The target is a bacterial nitrogen regulatory protein: MPDLAELFTPGRIALDVEATSKRQLLRELAELVARDLGVDAEAILEALLEREKLGSTAIGEGIAIPHARVESIDDLVGAFVRLVKGVDFDALDEEPVDLIFLLLAPVATSSAEHLRILAKLARALRDPELREALRHAESPERVLELLAAGRRQSRAA

Our starting design is a 73-residue minibinder: SEERRRRVMRRVEEFIKKRGLSEEDAELLREIVEEYLSGRISEPDFRLALRFFFHLVGLAGPEADAFLAAILD

Here is the predicted structure of the unmutated complex.
Amino acid sequence: MPDLAELFTPGRIALDVEATSKRQLLRELAELVARDLGVDAEAILEALLEREKLGSTAIGEGIAIPHARVESIDDLVGAFVRLVKGVDFDALDEEPVDLIFLLLAPVATSSAEHLRILAKLARALRDPELREALRHAESPERVLELLAAGRRQSRAA
Amino acid sequence: SEERRRRVMRRVEEFIKKRGLSEEDAELLREIVEEYLSGRISEPDFRLALRFFFHLVGLAGPEADAFLAAILD
Repeated sequence: MPDLAELFTPGRIALDVEATSKRQLLRELAELVARDLGVDAEAILEALLEREKLGSTAIGEGIAIPHARVESIDDLVGAFVRLVKGVDFDALDEEPVDLIFLLLAPVATSSAEHLRILAKLARALRDPELREALRHAESPERVLELLAAGRRQSRAA
Repeated sequence: SEERRRRVMRRVEEFIKKRGLSEEDAELLREIVEEYLSGRISEPDFRLALRFFFHLVGLAGPEADAFLAAILD
């Protein structure tokens, strides 16, 4: 099972981003990935918007995990955005969202593989210490360290 | 309890059959429910996993909520 940190690179991590709506945030995420991978941002955005129609990807506590299958990638891809100010994401707990983890999968990815990664990420983010550390991270490299340490702590305990 | 486990898994199988889930998706759903019944995941994590599952198989979120109500009592 892949380590969560392996899905991300510093180029797909953006801190202190400003967005005022869910749609603007999803566009920022699509552009971040597209810029890093050299792929079409509009295709990614369209896939994310289509999937959001099935229901909000907010999971509570200021976190959302937008996800979709896209044609332009060969492996699972993660991106992370932290907002300066949270945006309304239609969360069930009604909290604005400021920590956003994007997960994109190749179109051939099985539901089981995709779900496994989503569940692993969501489970790690239930740790309030990890959430606080992410809110205070000063660099993309620190975010990667936190994601790797979360896996290491789970195994050590 | 064992009685509750049997009742829940019967409802899961009825849902699988009624919706015509593929065998791969059916097995995934069974695994999610069994992890919850065994205590390996919490109720909040179980609810979230089901919402992800329904999202990934193209079923609407309200159906996930209805499924949860049917199997949790």

Let's look at the site. The target offers a hydrophobic patch around Ile59, Leu115 and Leu118, with Leu54 at one edge and the positively charged Arg123 and Arg126 at another. The binder meets it mainly with helices 2 and 3. Every structure and binding effect we discuss is computed rather than measured. Each trial edits the best design so far and is compared with it.

## Trial 1: R51E

Predicted binding after R51E, in binder helix 3, deteriorates sharply. Binder Arg51 only grazes target Ser56 and Leu92, and the glutamate variant cannot be placed confidently. The charge is reversed, but such faint contacts don't explain the loss. We keep arginine.

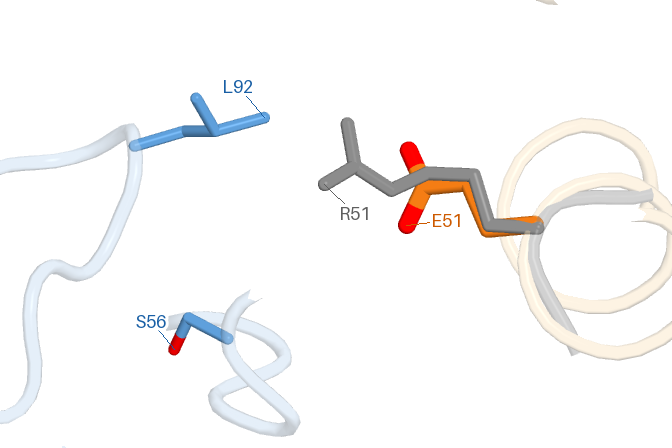
R51E laid onto the earlier pose, with the old side chain gray, the new one orange, and target Ser56 and Leu92 blue. The close-ups each come from a single predicted structure, whose polar contacts are dashed; the discussion ignores those that don't recur across predictions.

## Trial 2: L28Y

After L28Y, in helix 2, predicted affinity is lower. Binder Leu28 rests against target Ser111, Ala112 and Leu115. Tyrosine's larger ring may fit that surface poorly, though its pose is uncertain. Leucine stays.

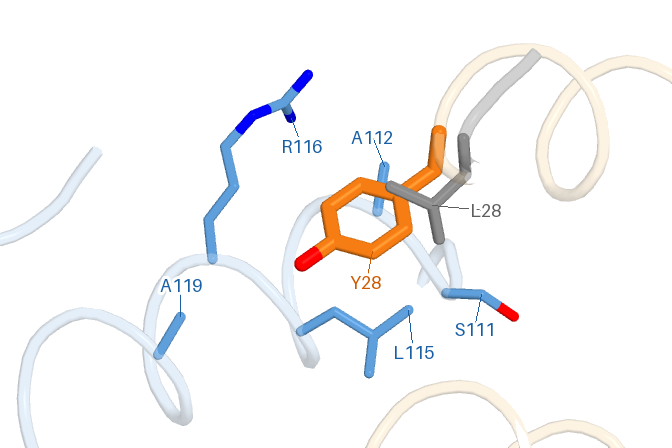
L28Y beside target Ser111, Ala112 and Leu115.

## Trial 3: D25Q and S42E

So here's the deal with D25Q plus S42E: it is predicted to bind far worse. Binder Asp25, in helix 2, brushes target Ser111, while the binder's loop residue Ser42 has no lasting partner. Without a reliable pose, we can't explain the loss or blame either edit. We drop both.

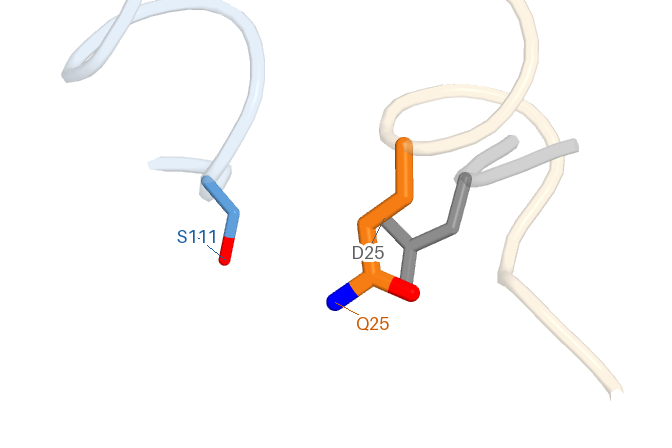
D25Q near target Ser111.

## Trial 4: R51K

Computed affinity following R51K decreases. Lysine retains the positive charge where arginine skims target Ser56 and Leu92, yet no convincing pose emerges. Charge alone is apparently not what matters here, and we stay with arginine.

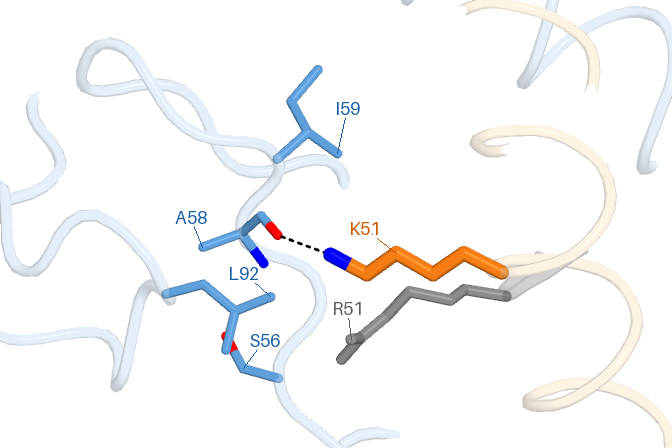
R51K with target Ser56, Ala58, Ile59 and Leu92.

## Trial 5: L56Y

Once L56Y is in helix 3, affinity is expected to be much lower. Binder Leu56 nestles among target His114, Leu115 and Leu118, and its backbone hydrogen-bonds to Arg69. The variant's placement is doubtful, but tyrosine probably crowds this pocket. We keep leucine.

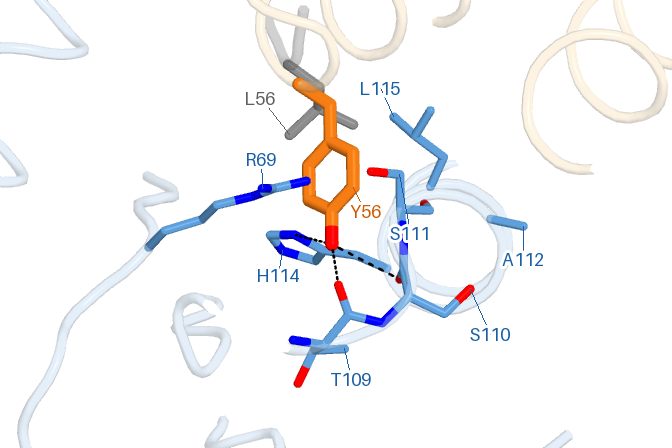
L56Y among target Arg69, His114 and Leu115.

## Trial 6: H55R

Introduced into helix 3, H55R produces a large loss in predicted binding. Binder His55 lies against target Arg51, Leu54 and His67, with a backbone hydrogen bond to that arginine. A long, positive side chain could be repelled there, although we have no trustworthy pose to check. Histidine stays.

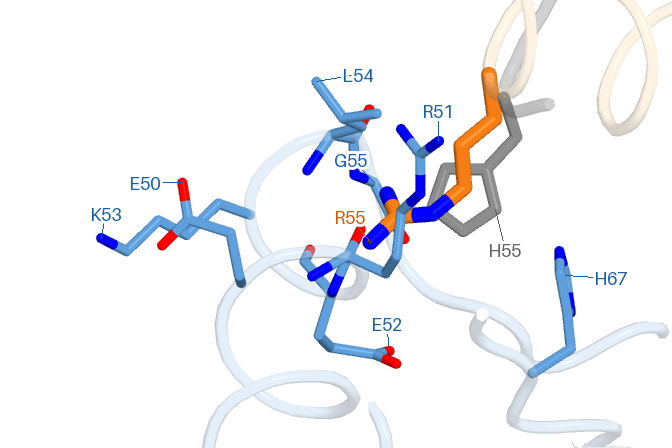
H55R laid onto the earlier pose, near target Arg51, Leu54 and His67.

## Trial 7: P44R and F52L

Modelled binding after P44R and F52L, both in helix 3, deteriorates. Binder Pro44 just reaches target Arg126, while binder Phe52 spans target Ile59, His67, Leu115, Leu118 and Ala122. Leucine may underfill that space, and the added arginine may repel Arg126. The pose is unresolved, we can't separate the effects, and we keep neither edit.

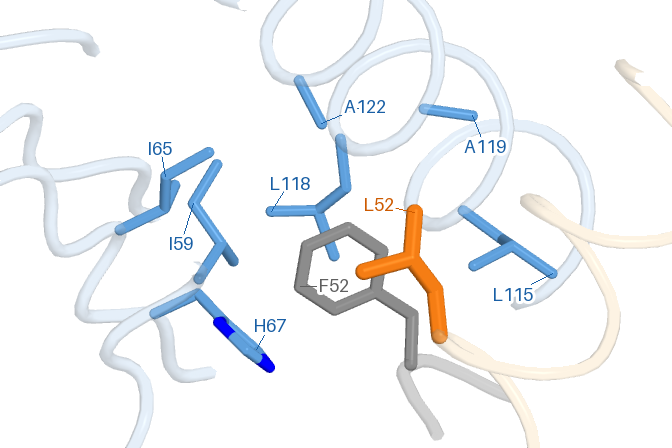
F52L facing target Ile59, His67, Leu115, Leu118 and Ala122.

## Trial 8: G61S

After G61S, in helix 4, predicted affinity is higher. Binder Gly61 already shares a backbone-to-backbone hydrogen bond with target Leu54. Serine preserves it and adds a side-chain hydrogen bond to Leu54's backbone, while binder Ala60 now settles against that leucine. The small hydroxyl plausibly secures this edge of the interface. We carry G61S forward.

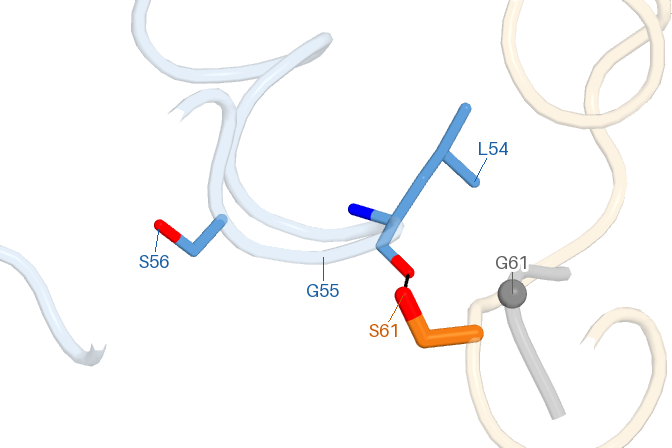
G61S beside target Leu54, Gly55 and Ser56.

## Trial 9: D45E and G58L

Here's the deal with D45E plus G58L: it is predicted to bind much worse. Binder Asp45, in helix 3, forms salt bridges with target Arg123 and Arg126, and binder Gly58, in a loop, grazes target Leu54. The loop may need glycine's flexibility, but with paired edits and no dependable pose, that is a guess. We discard the pair.

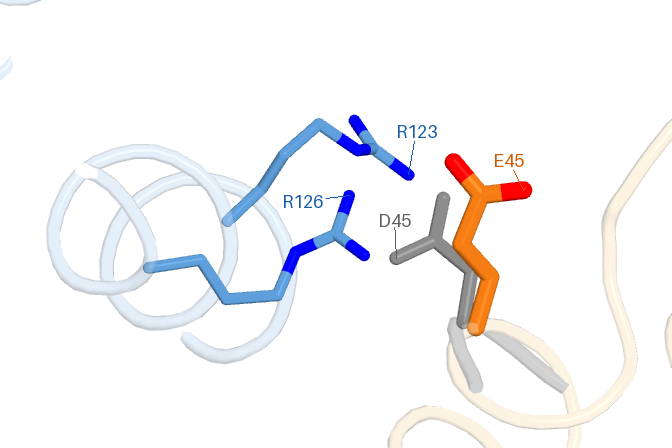
D45E laid onto the earlier pose, near target Arg123 and Arg126.

## Trial 10: S42D and D45E

Computed affinity following S42D and D45E increases over the best design so far. Where binder Ser42 has no steady partner, Asp42 forms a salt bridge with target Arg126, and Glu45 retains the bridges to both arginines. Extra negative charge seems to suit this positive edge, so both edits go forward. With D45E tolerated here, G58L becomes the likelier cause of the previous loss.

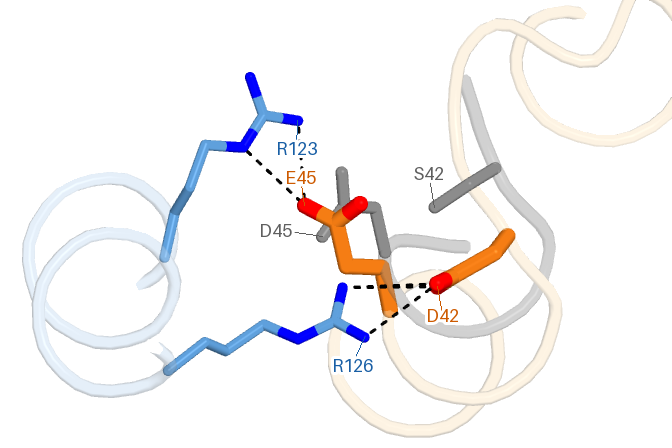
S42D and D45E facing target Arg123 and Arg126.

## Trial 11: L28V and D42A

Once L28V and D42A are in, expected affinity is lower. The shorter valine keeps target Ala112 but loses Ser111 and Leu115, and alanine gives up the salt bridge to Arg126. Either loss could matter, so we retain binder Leu28 and Asp42.

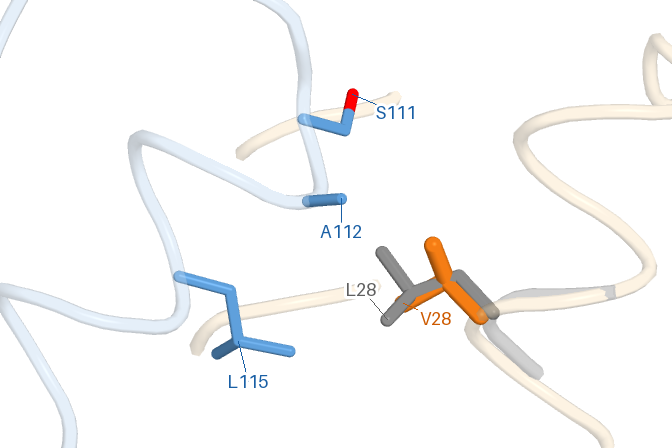
L28V beside target Ser111, Ala112 and Leu115.

## Trial 12: L48R

Introduced into helix 3, L48R produces a steep loss in modelled binding. Binder Leu48 sits against target Ile59. Arginine's bulk and charge probably suit that nonpolar contact badly, though the variant has no reliable pose. Leucine stays.

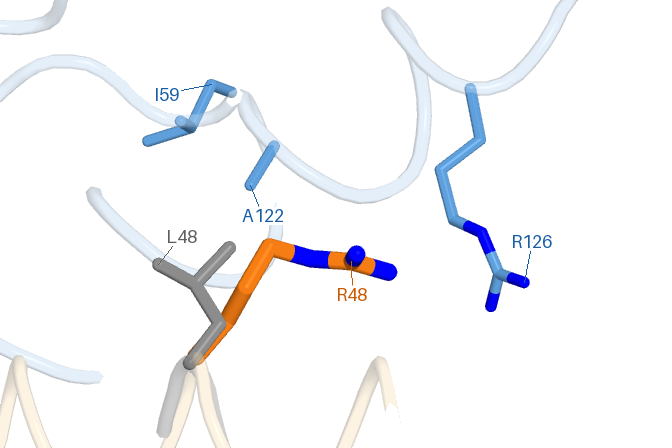
L48R laid onto the earlier pose, with target Ile59, Ala122 and Arg126.

## Trial 13: G58F

Predicted binding after G58F deteriorates greatly. Glycine brushes target Leu54, but phenylalanine finds no lasting contact. Binder Arg51 gains a hydrogen bond to the backbone of target Ser56, while binder His55 and Ala60 lose their packing against target Gly55 and Leu54, respectively. Bulk likely distorts this loop, which would also fit G58L. We keep glycine.

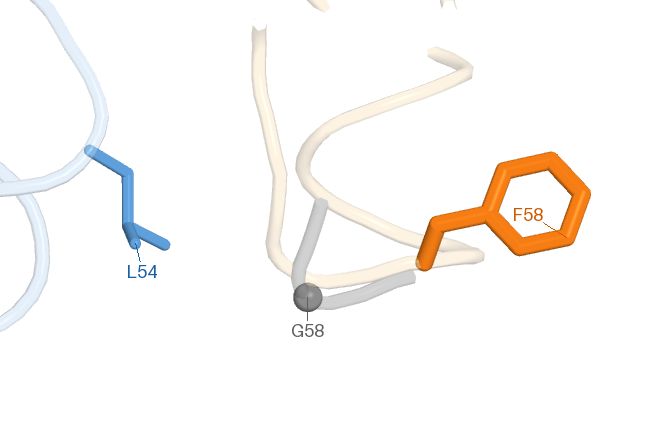
G58F near target Leu54.

## Trial 14: R51Y and A60I

After R51Y and A60I, computed affinity is about the same. Tyrosine loses arginine's faint contacts with target Ser56, Ala58 and Leu92, while isoleucine in the loop leans on target Leu54 as alanine does. So binder Arg51 looks replaceable, at least in this pairing. The best design so far stands.

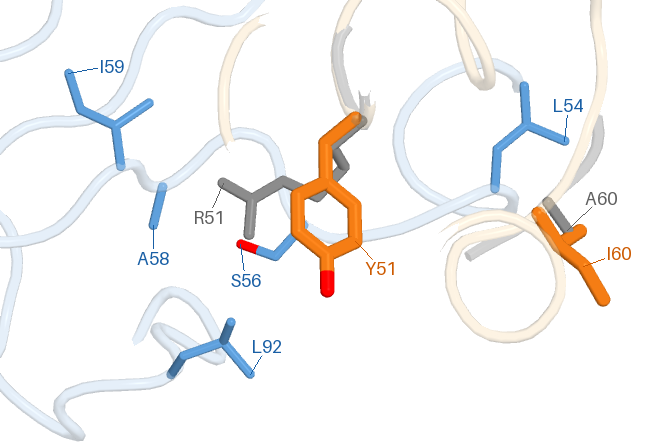
R51Y and A60I with target Leu54, Ser56, Ala58 and Leu92.

## Trial 15: E24T and L48F

Here's the story with E24T plus L48F: it is predicted to bind far worse. Binder Glu24, in helix 2, scarcely reaches target Ser110, whereas binder Leu48 presses against target Ile59. Phenylalanine may be too large there, but the pose is uncertain and E24T could contribute. We drop both.

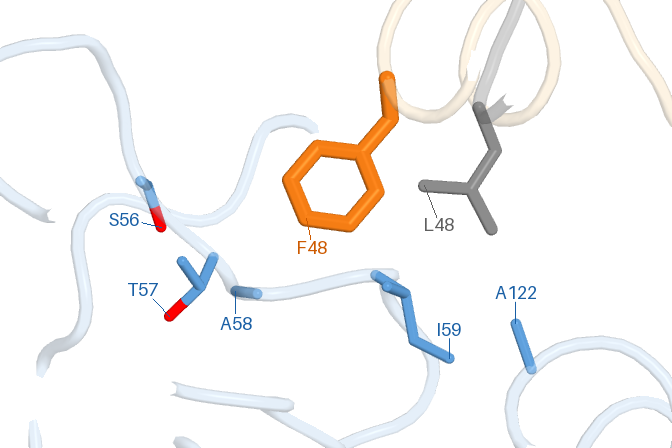
L48F near target Ser56, Ile59 and Ala122.

## Trial 16: A49Q and L50I

Modelled affinity following A49Q and L50I, in helix 3, increases. Binder Ala49 only skims target Leu115, whereas the longer glutamine lies against target Ala119. Binder position 50 makes no steady target contact before or after. Glutamine's reach may help, but isoleucine could act within the binder's fold. We carry both forward.

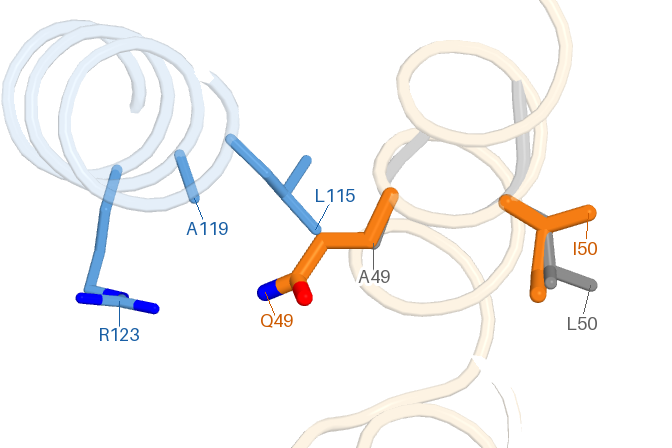
A49Q and L50I with target Leu115, Ala119 and Arg123.

## Trial 17: A60P

Once A60P is in the loop, expected affinity is essentially unchanged. Proline rests on target Leu54 just as alanine does. Binder Phe52 picks up contact with target Ala122, while binder His55 loses a hydrogen bond to Leu54's backbone. These changes may offset each other, and we keep alanine.

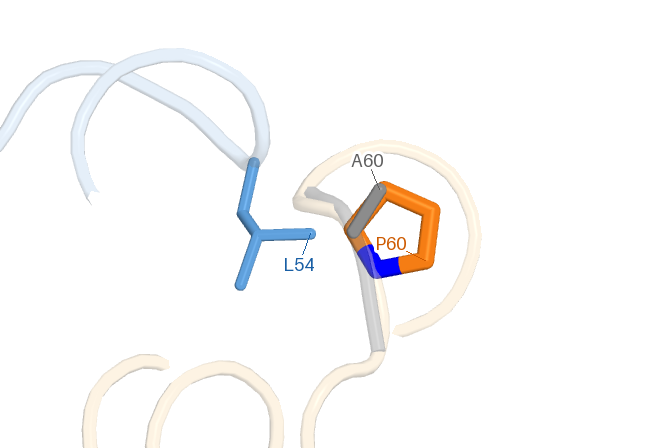
A60P beside target Leu54.

## Trial 18: P44K and A60P

Introduced into the best design so far, P44K and A60P produce a large loss in predicted binding. The binder shifts, losing position 44's light touch on target Arg126 and position 60's packing against target Leu54. Binder Asp42 and Glu45 lose their bridges to Arg126, and binder His55 its hydrogen bond to Leu54. Since A60P alone is neutral, suspicion falls on lysine, perhaps through its charge near Arg126, or on the combination. We keep neither.

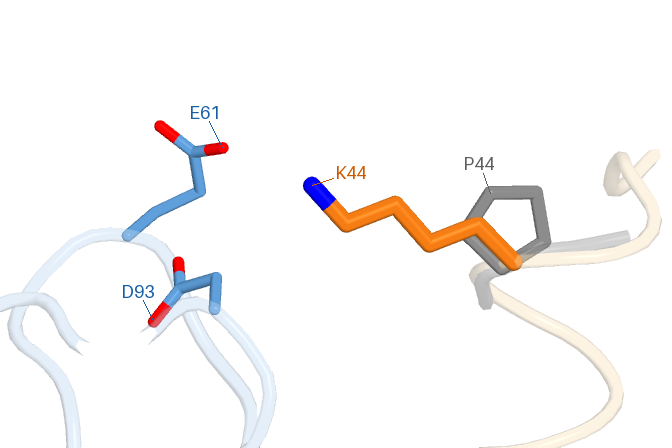
P44K with the old binder laid onto the new pose, near target Glu61 and Asp93.

## The final design

The overall best comes from trial 16. It carries S42D, D45E, A49Q, L50I and G61S, has a confidently modelled interface, and is predicted to bind far better than the start.

Here is its sequence: SEERRRRVMRRVEEFIKKRGLSEEDAELLREIVEEYLSGRIDEPEFRLQIRFFFHLVGLASPEADAFLAAILD

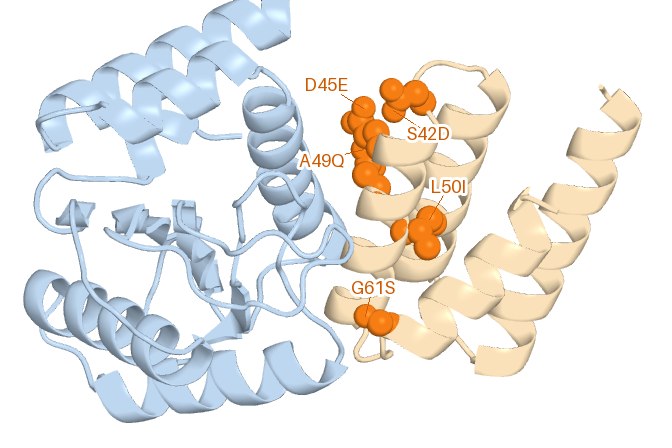
The final complex, with the target pale blue, the binder pale orange, and side chains that differ from the start as orange spheres.

So what does this target want? The predictions favor a closely fitted hydrophobic center: binder Leu28, Ile32, Phe52 and Leu56 around target Leu115, and binder Leu48 on target Ile59. Nearby, binder Gln49 reaches target Ala119, and binder Asp25 hydrogen-bonds to target Ser111.

At the edges, they favor acidic side chains at binder positions 42 and 45, facing the target's Arg123 and Arg126 patch, and hydrogen bonds from binder His55 and Ser61 to the backbone of target Leu54. Binder position 60 appears to accept several nonpolar side chains against that leucine.

They disfavor tyrosine at binder positions 28 and 56, arginine at 48 and 55, glutamate or lysine at 51, and bulk in place of Gly58. More tentatively, because those edits come in pairs, they argue against shrinking Leu28 or Phe52, or putting a positive charge in place of Pro44.